# Designing a nanobody against a DUF4274 protein

The target was a DUF4274 domain-containing protein from Bacillales, possibly a single domain of it.

Target sequence: MDDILYDESEQKRCKKIKRLDSSVLLHAVVNGYNWDDGPEAMIVAFENPACATITLFDLYERMDADYWLEMDEEEIAESEERKRWRMLAMQLKEKLADE

Starting nanobody (VHH): QVQLVESGGGLVQAGGSLRLSCAASGSDEPIKHMGWYRQAPGKQRDFLAVINDGGNADYADSVKGRFTISRDNAKNTAYLQMNSLKVEDTAVYYCAALTIGPGTRLYWGQGTQVTVSS

Modelled complex:
Amino acid sequence: MDDILYDESEQKRCKKIKRLDSSVLLHAVVNGYNWDDGPEAMIVAFENPACATITLFDLYERMDADYWLEMDEEEIAESEERKRWRMLAMQLKEKLADE
Amino acid sequence: QVQLVESGGGLVQAGGSLRLSCAASGSDEPIKHMGWYRQAPGKQRDFLAVINDGGNADYADSVKGRFTISRDNAKNTAYLQMNSLKVEDTAVYYCAALTIGPGTRLYWGQGTQVTVSS
């Protein structure tokens, strides 16, 4: 028996967020997010087509995207989580530039 | 550096209206996104509204139909028209501005107090 146990709470959260088709519910998810839970759920929220401009702007503010965009490369390289936060911040910047 | 100055706050009776202004200085080009937040004592900041440089606006559900964001790009100024004010709208209102480009950055104003009395 070689069951590999994931933290199914994160995977379940990501699946639920991916399936949302309501911009109001997505905004509430971003607004109530526990930022200690890492970037993956917020990446899924960003990628959801129902995510509205107000939610993208609020995500930028709440995740402190300026912090991630301004962090030097050596510090970003210290962990995969930091790399993922930086990538989200860059994608947000690009999408907000297009809005 | 961009600086944001809010004005127009004050004391108003419930059901009344106020118009907030946010004048941006220090930018040669229109700011890409301007927005309004508020924070009541002991609460986290609430995001209210955002408007892009083309005049397209989006709103939080809690204020849709009562608040209107607008902007004047020539003055680099955003406005928040607040109608049908309620006691729960009492907060410090902050302007935020996002510049996009080589120096992408979010800027904040100092805030203006809005107090709605019953």

The site was mostly helical. It included a largely nonpolar stretch of the target (Thr53, Ile54, Phe57 and Tyr60), the acidic Asp58, Glu61, Asp66 and Glu70, and a C-terminal segment running from Lys93 to Glu99. The nanobody approached it with all three CDR loops and part of its framework.

All structures were models, and each gain, loss or lack of change in binding was computed rather than measured. Every trial was compared with the best design so far, called the reference. Numbering is sequential along each chain rather than by an antibody scheme, and residues are the nanobody's unless assigned to the target.

## Trial 1

T104V/R105F, in CDR3, was predicted to destabilize the complex greatly. Val104 stayed against target Lys93 and added contacts with target Tyr60, but Phe105 could not reproduce the salt bridge from Arg105 to target Glu70. Losing that charge pair may have outweighed the gain, although neither replacement was tested alone.

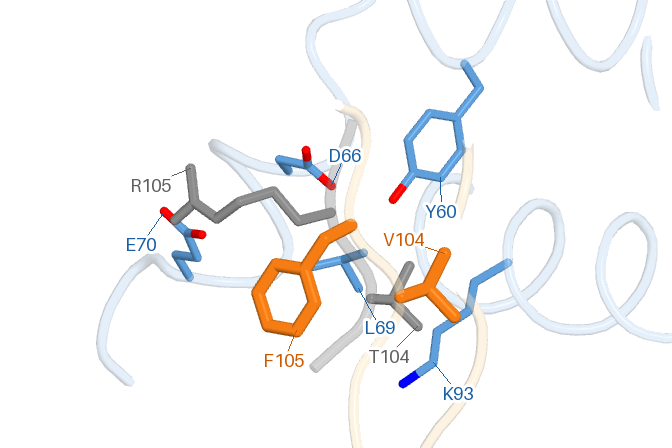
T104V/R105F near target Tyr60, Glu70 and Lys93, with old side chains in gray, new ones in orange and target residues in blue. The close-ups each come from a single predicted structure, whose polar contacts are dashed; the discussion ignores those that don't recur across predictions.

## Trial 2

H33V, in CDR1, was predicted to weaken binding sharply. His33 had touched target Phe57, Leu96 and Glu99 and hydrogen-bonded to the Leu96 backbone. Valine reached only Phe57, and was probably too short to span these parts of the site.

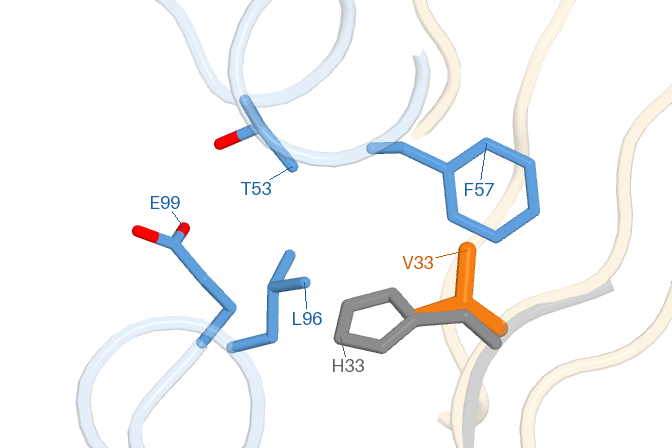
H33V with target Phe57, Leu96 and Glu99.

## Trial 3

G35S/V50L was predicted to strengthen binding. Ser35 in CDR1 met target Phe57, which glycine had not, while Leu50 in CDR2 kept valine's contacts with target Thr53, Ile54 and Phe57. The larger side chains may have filled this region more snugly, despite the loss of Ala96's contact with target Phe57. The pair became the reference.

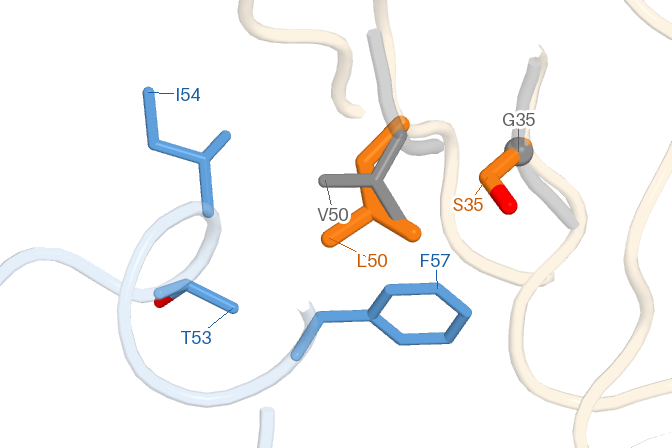
G35S/V50L with target Thr53, Ile54 and Phe57.

## Trial 4

A large destabilization was predicted for L50F/N52F/I100P/R105K. No reliable binding mode emerged, so the new contacts were unknown. Phenylalanine lacks the amide with which Asn52 had bonded to the backbone of target Glu99, and proline could have reshaped CDR3, but no single cause could be assigned.

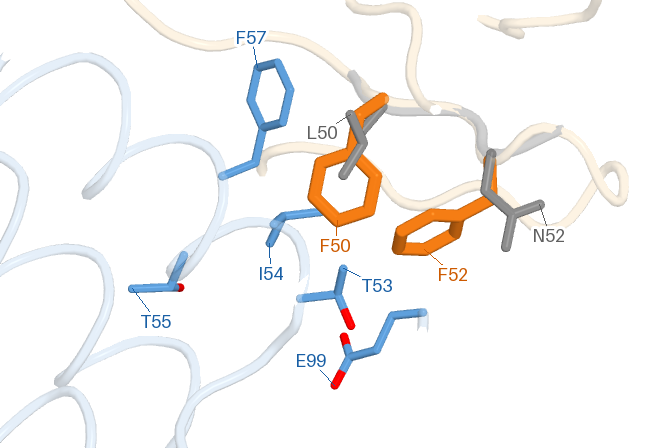
L50F and N52F laid onto the reference pose, near target Thr53, Ile54, Phe57 and Glu99.

## Trial 5

H33F was predicted to stabilize the complex. Phenylalanine gave up the hydrogen bond to the backbone of target Leu96, yet still touched target Phe57, Leu96 and Glu99 and now reached Thr53 as well. Set beside H33V, this suggested that broad coverage by a ring mattered more than the hydrogen bond. Phe33 joined the reference.

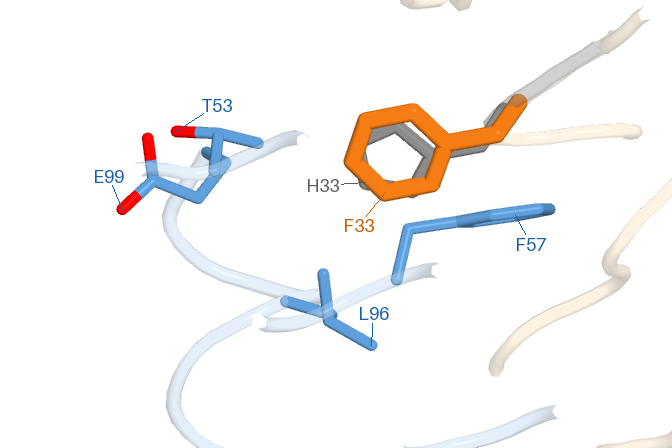
H33F among target Thr53, Phe57, Leu96 and Glu99.

## Trial 6

With L50V/L98V/T104S/L106E, binding was predicted to weaken severely, and the nanobody could not be placed with confidence. All three replaced leucines had lain against target Phe57. Shortening two of them and introducing a negative charge near target Glu61 and Asp66 were both plausible liabilities.

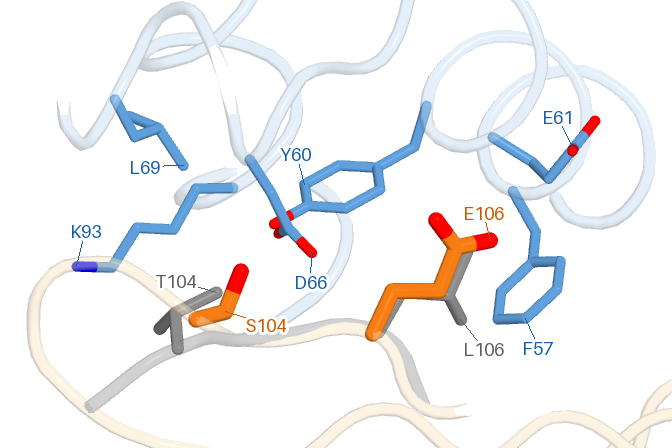
L106E and T104S laid onto the reference pose, near target Phe57, Glu61, Asp66 and Lys93.

## Trial 7

L50F/N52H was predicted to destabilize the complex substantially. Phe50 met the same target residues as leucine, and His52 kept the hydrogen bond to the backbone of target Glu99. Elsewhere, framework Gln44 lost a hydrogen bond to target Asn31, and Ile100 left target Leu96. The bulkier rings may have shifted the fit, but the local contacts did not explain the loss.

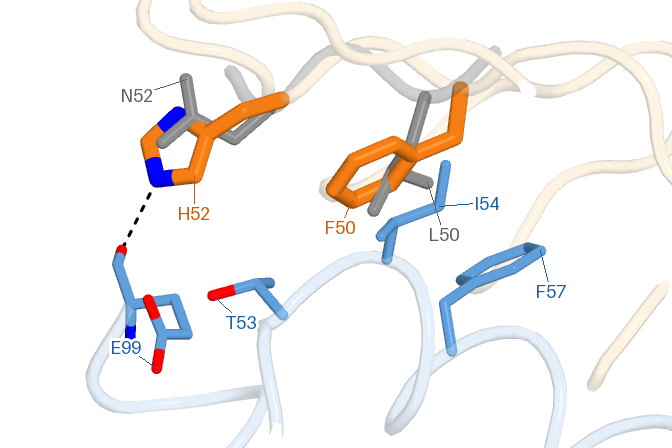
L50F/N52H with target Thr53, Ile54, Phe57 and Glu99.

## Trial 8

Stronger binding was predicted for D28T/E29S/G103N/L106M. Met106 in CDR3 retained leucine's contacts with target Phe57 and Glu61 and its backbone hydrogen bond to target Asp66, and added target Tyr60. Framework Trp108 gained a hydrogen bond to target Glu61.

The other replacements made no steady contact, though removing two negative charges may have eased repulsion from this acidic target. The contributions could not be separated, and all four entered the reference.

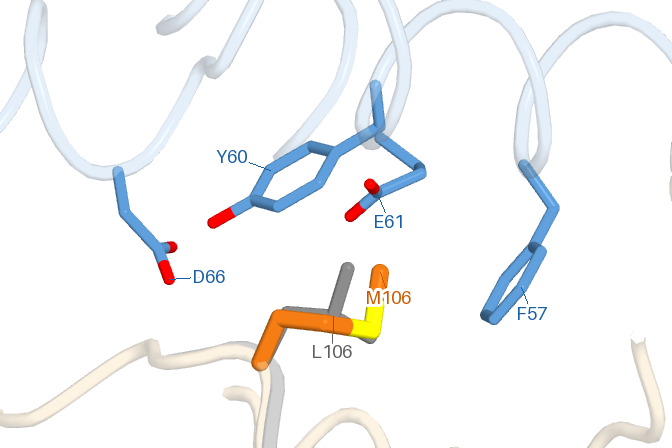
L106M with target Phe57, Tyr60, Glu61 and Asp66.

## Trial 9

L50T/Y59M/L98F/T104P was predicted to weaken binding considerably. Thr50 lost leucine's contacts with target Thr53 and Ile54, and Phe98 lay against target Leu96 and Ala97 instead of Phe57 and Tyr60. Lys32 also lost its hold on target Ala97. Contacts at positions 59 and 104 were unchanged, so poorer coverage of the nonpolar stretch was a likely cause.

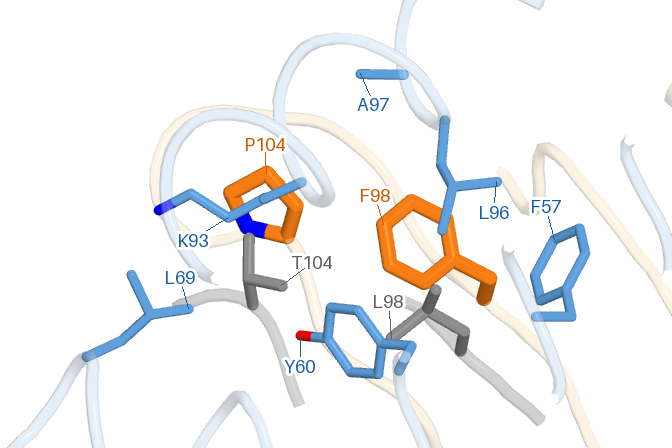
L98F and T104P near target Phe57, Tyr60, Lys93, Leu96 and Ala97.

## Trial 10

K32R/L50M was predicted to destabilize the complex. Arg32 added a hydrogen bond to the backbone of target Glu99 and kept the one to Ala97, but no longer nestled against that alanine. Met50 preserved leucine's partners, while Phe33 lost target Thr53. The extra hydrogen bond apparently did not repay the looser packing.

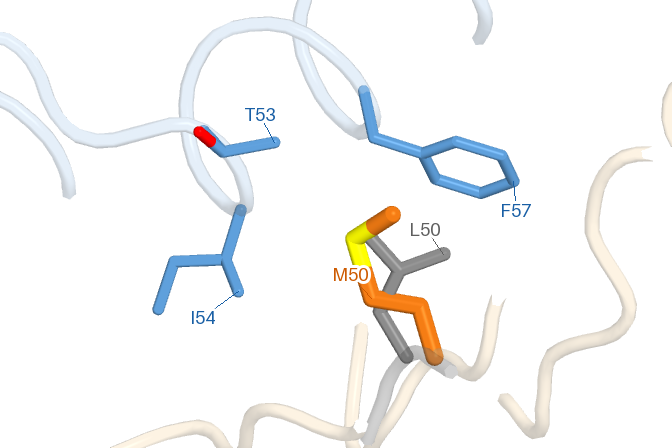
L50M with target Thr53, Ile54 and Phe57.

## Trial 11

On its own, L98V was predicted to weaken binding drastically, leaving no dependable model of the complex. Leu98 had rested against target Phe57 and Tyr60, which the shorter, β-branched valine may have been unable to reach. Since phenylalanine had also left those rings in trial 9, leucine's shape seemed to matter as well as its hydrophobicity.

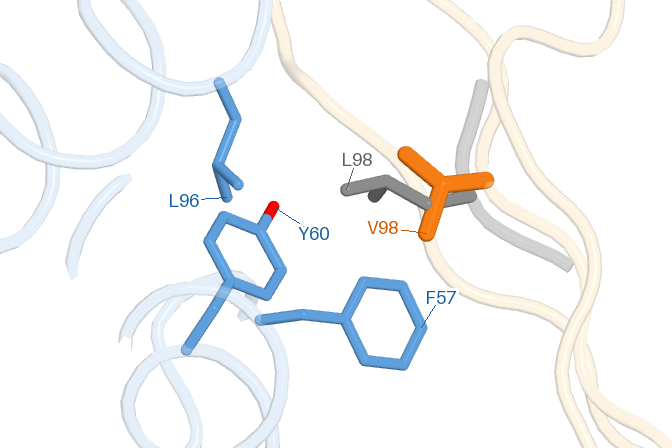
L98V laid onto the reference pose, near target Phe57, Tyr60 and Leu96.

## Trial 12

I100L was predicted to leave binding essentially unchanged. Both isomers covered target Leu96 and Ala97, suggesting that this CDR3 position tolerated either branching pattern. A hydrogen bond from Thr104 to target Lys93 appeared without clear benefit, and the reference kept Ile100.

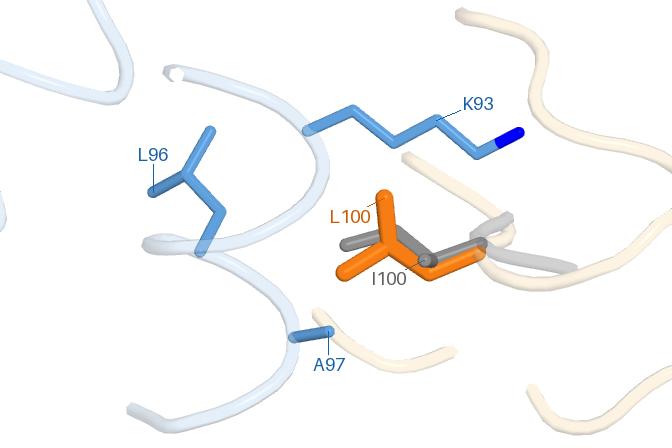
I100L with target Lys93, Leu96 and Ala97.

## Trial 13

For F33S/G55L, the prediction was a greatly destabilized complex, with no trustworthy binding mode. Serine removed the ring that had linked target Phe57 and Leu96, consistent with the result for valine. Gly55 had made no steady contact, but replacing it could also have strained CDR2.

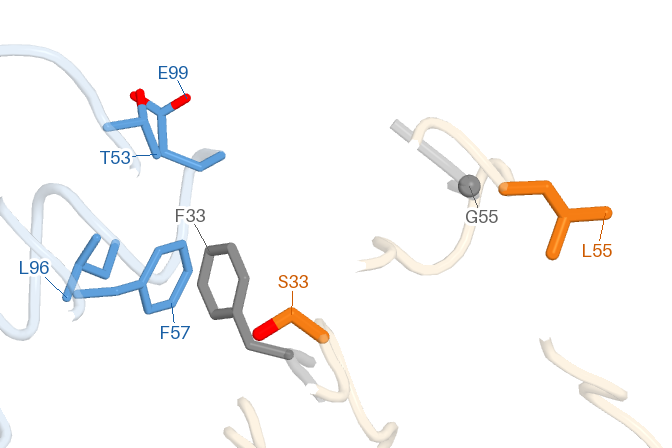
F33S/G55L, with target Thr53, Phe57, Leu96 and Glu99.

## Trial 14

S29D/F33H/L50V/M106L was predicted to weaken binding markedly. His33 recovered its hydrogen bond to the backbone of target Leu96, but neither it nor Val50 reached target Thr53. Leu106 matched methionine's contacts, and Asp29 restored a negative charge without touching the target. Thinner packing near target Thr53 probably contributed.

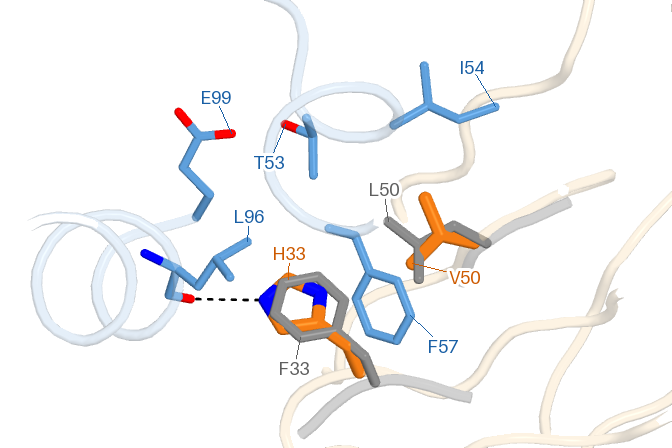
F33H and L50V near target Thr53, Ile54, Phe57 and Leu96.

## Trial 15

F33H/S35G/L50V/M106L restored four starting residues and was predicted to destabilize the complex strongly. Position 33 lost target Thr53, position 35 lost target Phe57, and Gln44 no longer bonded to target Asn31. Thr28, Ser29 and Asn103 remained, so these peripheral replacements could not by themselves sustain the predicted gains.

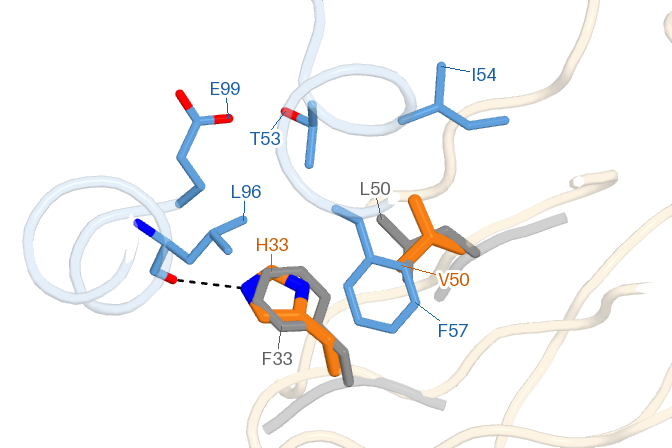
F33H and L50V with target Thr53, Ile54, Phe57, Leu96 and Glu99.

## Trial 16

No appreciable change in binding was predicted for R105K. Lysine preserved the salt bridge to target Glu70, which phenylalanine had lost in trial 1. The position therefore seemed to call for a positive charge rather than arginine specifically. The reference retained Arg105.

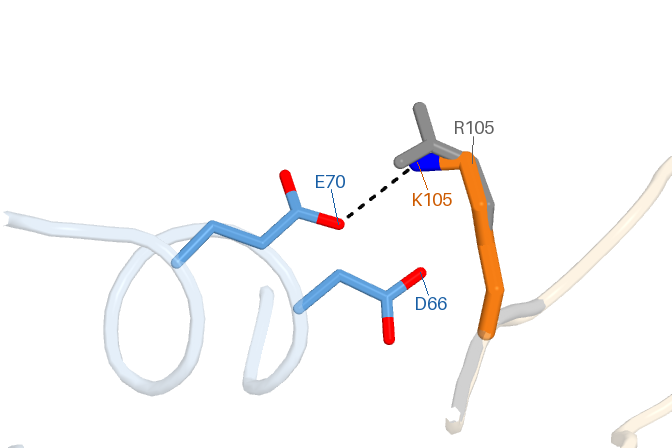
R105K with target Asp66 and Glu70.

## Trial 17

F33L/S35G/D58S/I100V was predicted to weaken binding by a wide margin. Leu33 kept target Phe57 and Leu96 but missed Thr53 and Glu99, and Gly35 gave up target Phe57. Ser58 only grazed target Ile54, and Val100 fell short of target Leu96. Every side chain was smaller, so the loss may have been cumulative.

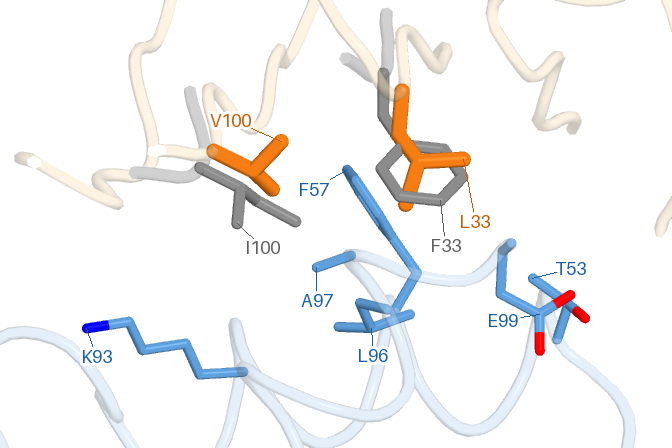
F33L and I100V near target Thr53, Phe57, Leu96, Ala97 and Glu99.

## Trial 18

The CDR2 pair N52S/Y59K was predicted to destabilize the complex. Ser52 lost asparagine's hydrogen bond to the backbone of target Glu99, while Lys59, like tyrosine, merely brushed target Ile54. The missing bond was the more evident explanation, though it was not isolated.

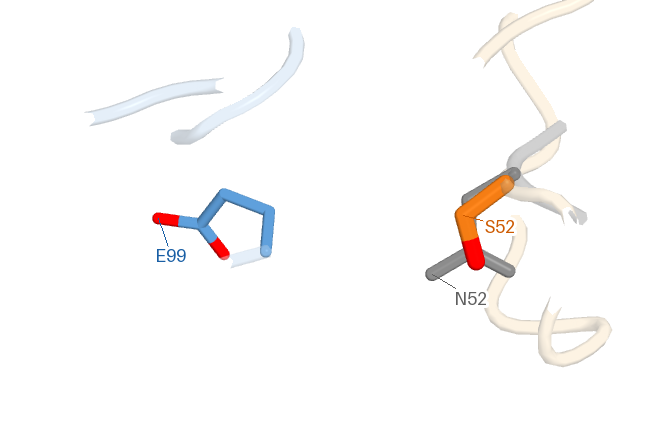
N52S beside target Glu99.

## Trial 19

Much weaker binding was predicted for L50V/N52D. Val50 lost target Thr53, and Asp52 lost the hydrogen bond to the backbone of target Glu99. Aspartate lacks asparagine's side-chain donor and may also have been repelled by that acidic residue. Lys32 shifted from target Ala97 to Glu99.

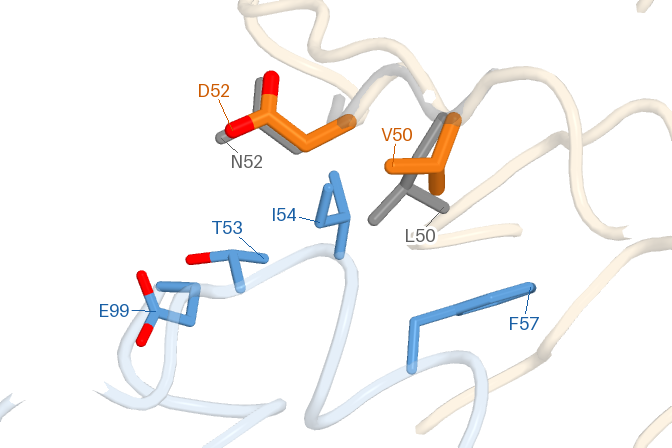
L50V/N52D with target Thr53, Ile54, Phe57 and Glu99.

## The final design

The best design was the reference established in trial 8, carrying D28T/E29S/H33F/G35S/V50L/G103N/L106M. It was predicted to bind far more strongly than the starting nanobody, and its interface was modelled with confidence.

Final sequence: QVQLVESGGGLVQAGGSLRLSCAASGSTSPIKFMSWYRQAPGKQRDFLALINDGGNADYADSVKGRFTISRDNAKNTAYLQMNSLKVEDTAVYYCAALTIGPNTRMYWGQGTQVTVSS

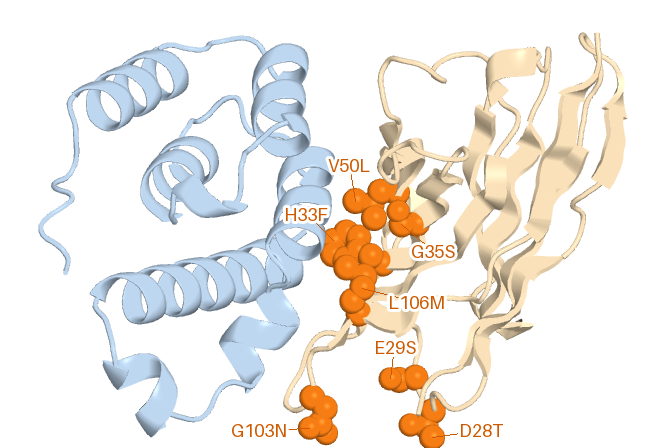
The final complex, with the target in pale blue, the nanobody in pale orange and side chains that differ from the start as orange spheres.

## What the target wants from a binder

The predictions favored close, largely nonpolar packing around target Phe57, supplied by Phe33, Ser35, Leu50, Leu98 and Met106 together with framework Tyr37 and Phe47. Single replacements gave the clearest evidence, favoring phenylalanine at 33 and leucine over valine at 98. Ser35, Leu50 and Met106 were supported only in combination. Either isoleucine or leucine at 100 covered target Leu96 and Ala97.

Around this core, the predictions favored arginine or lysine at 105 for target Glu70, and the retention of Lys32 and Asn52, which bonded to the target backbone at Ala97 and Glu99. They disfavored small side chains at 33 and shortening at 98. Less certainly, they argued against departing from leucine at 50, enlarging 52 or 98, and placing negative charges near the target's acidic residues. An added hydrogen bond was not enough when packing was lost with it.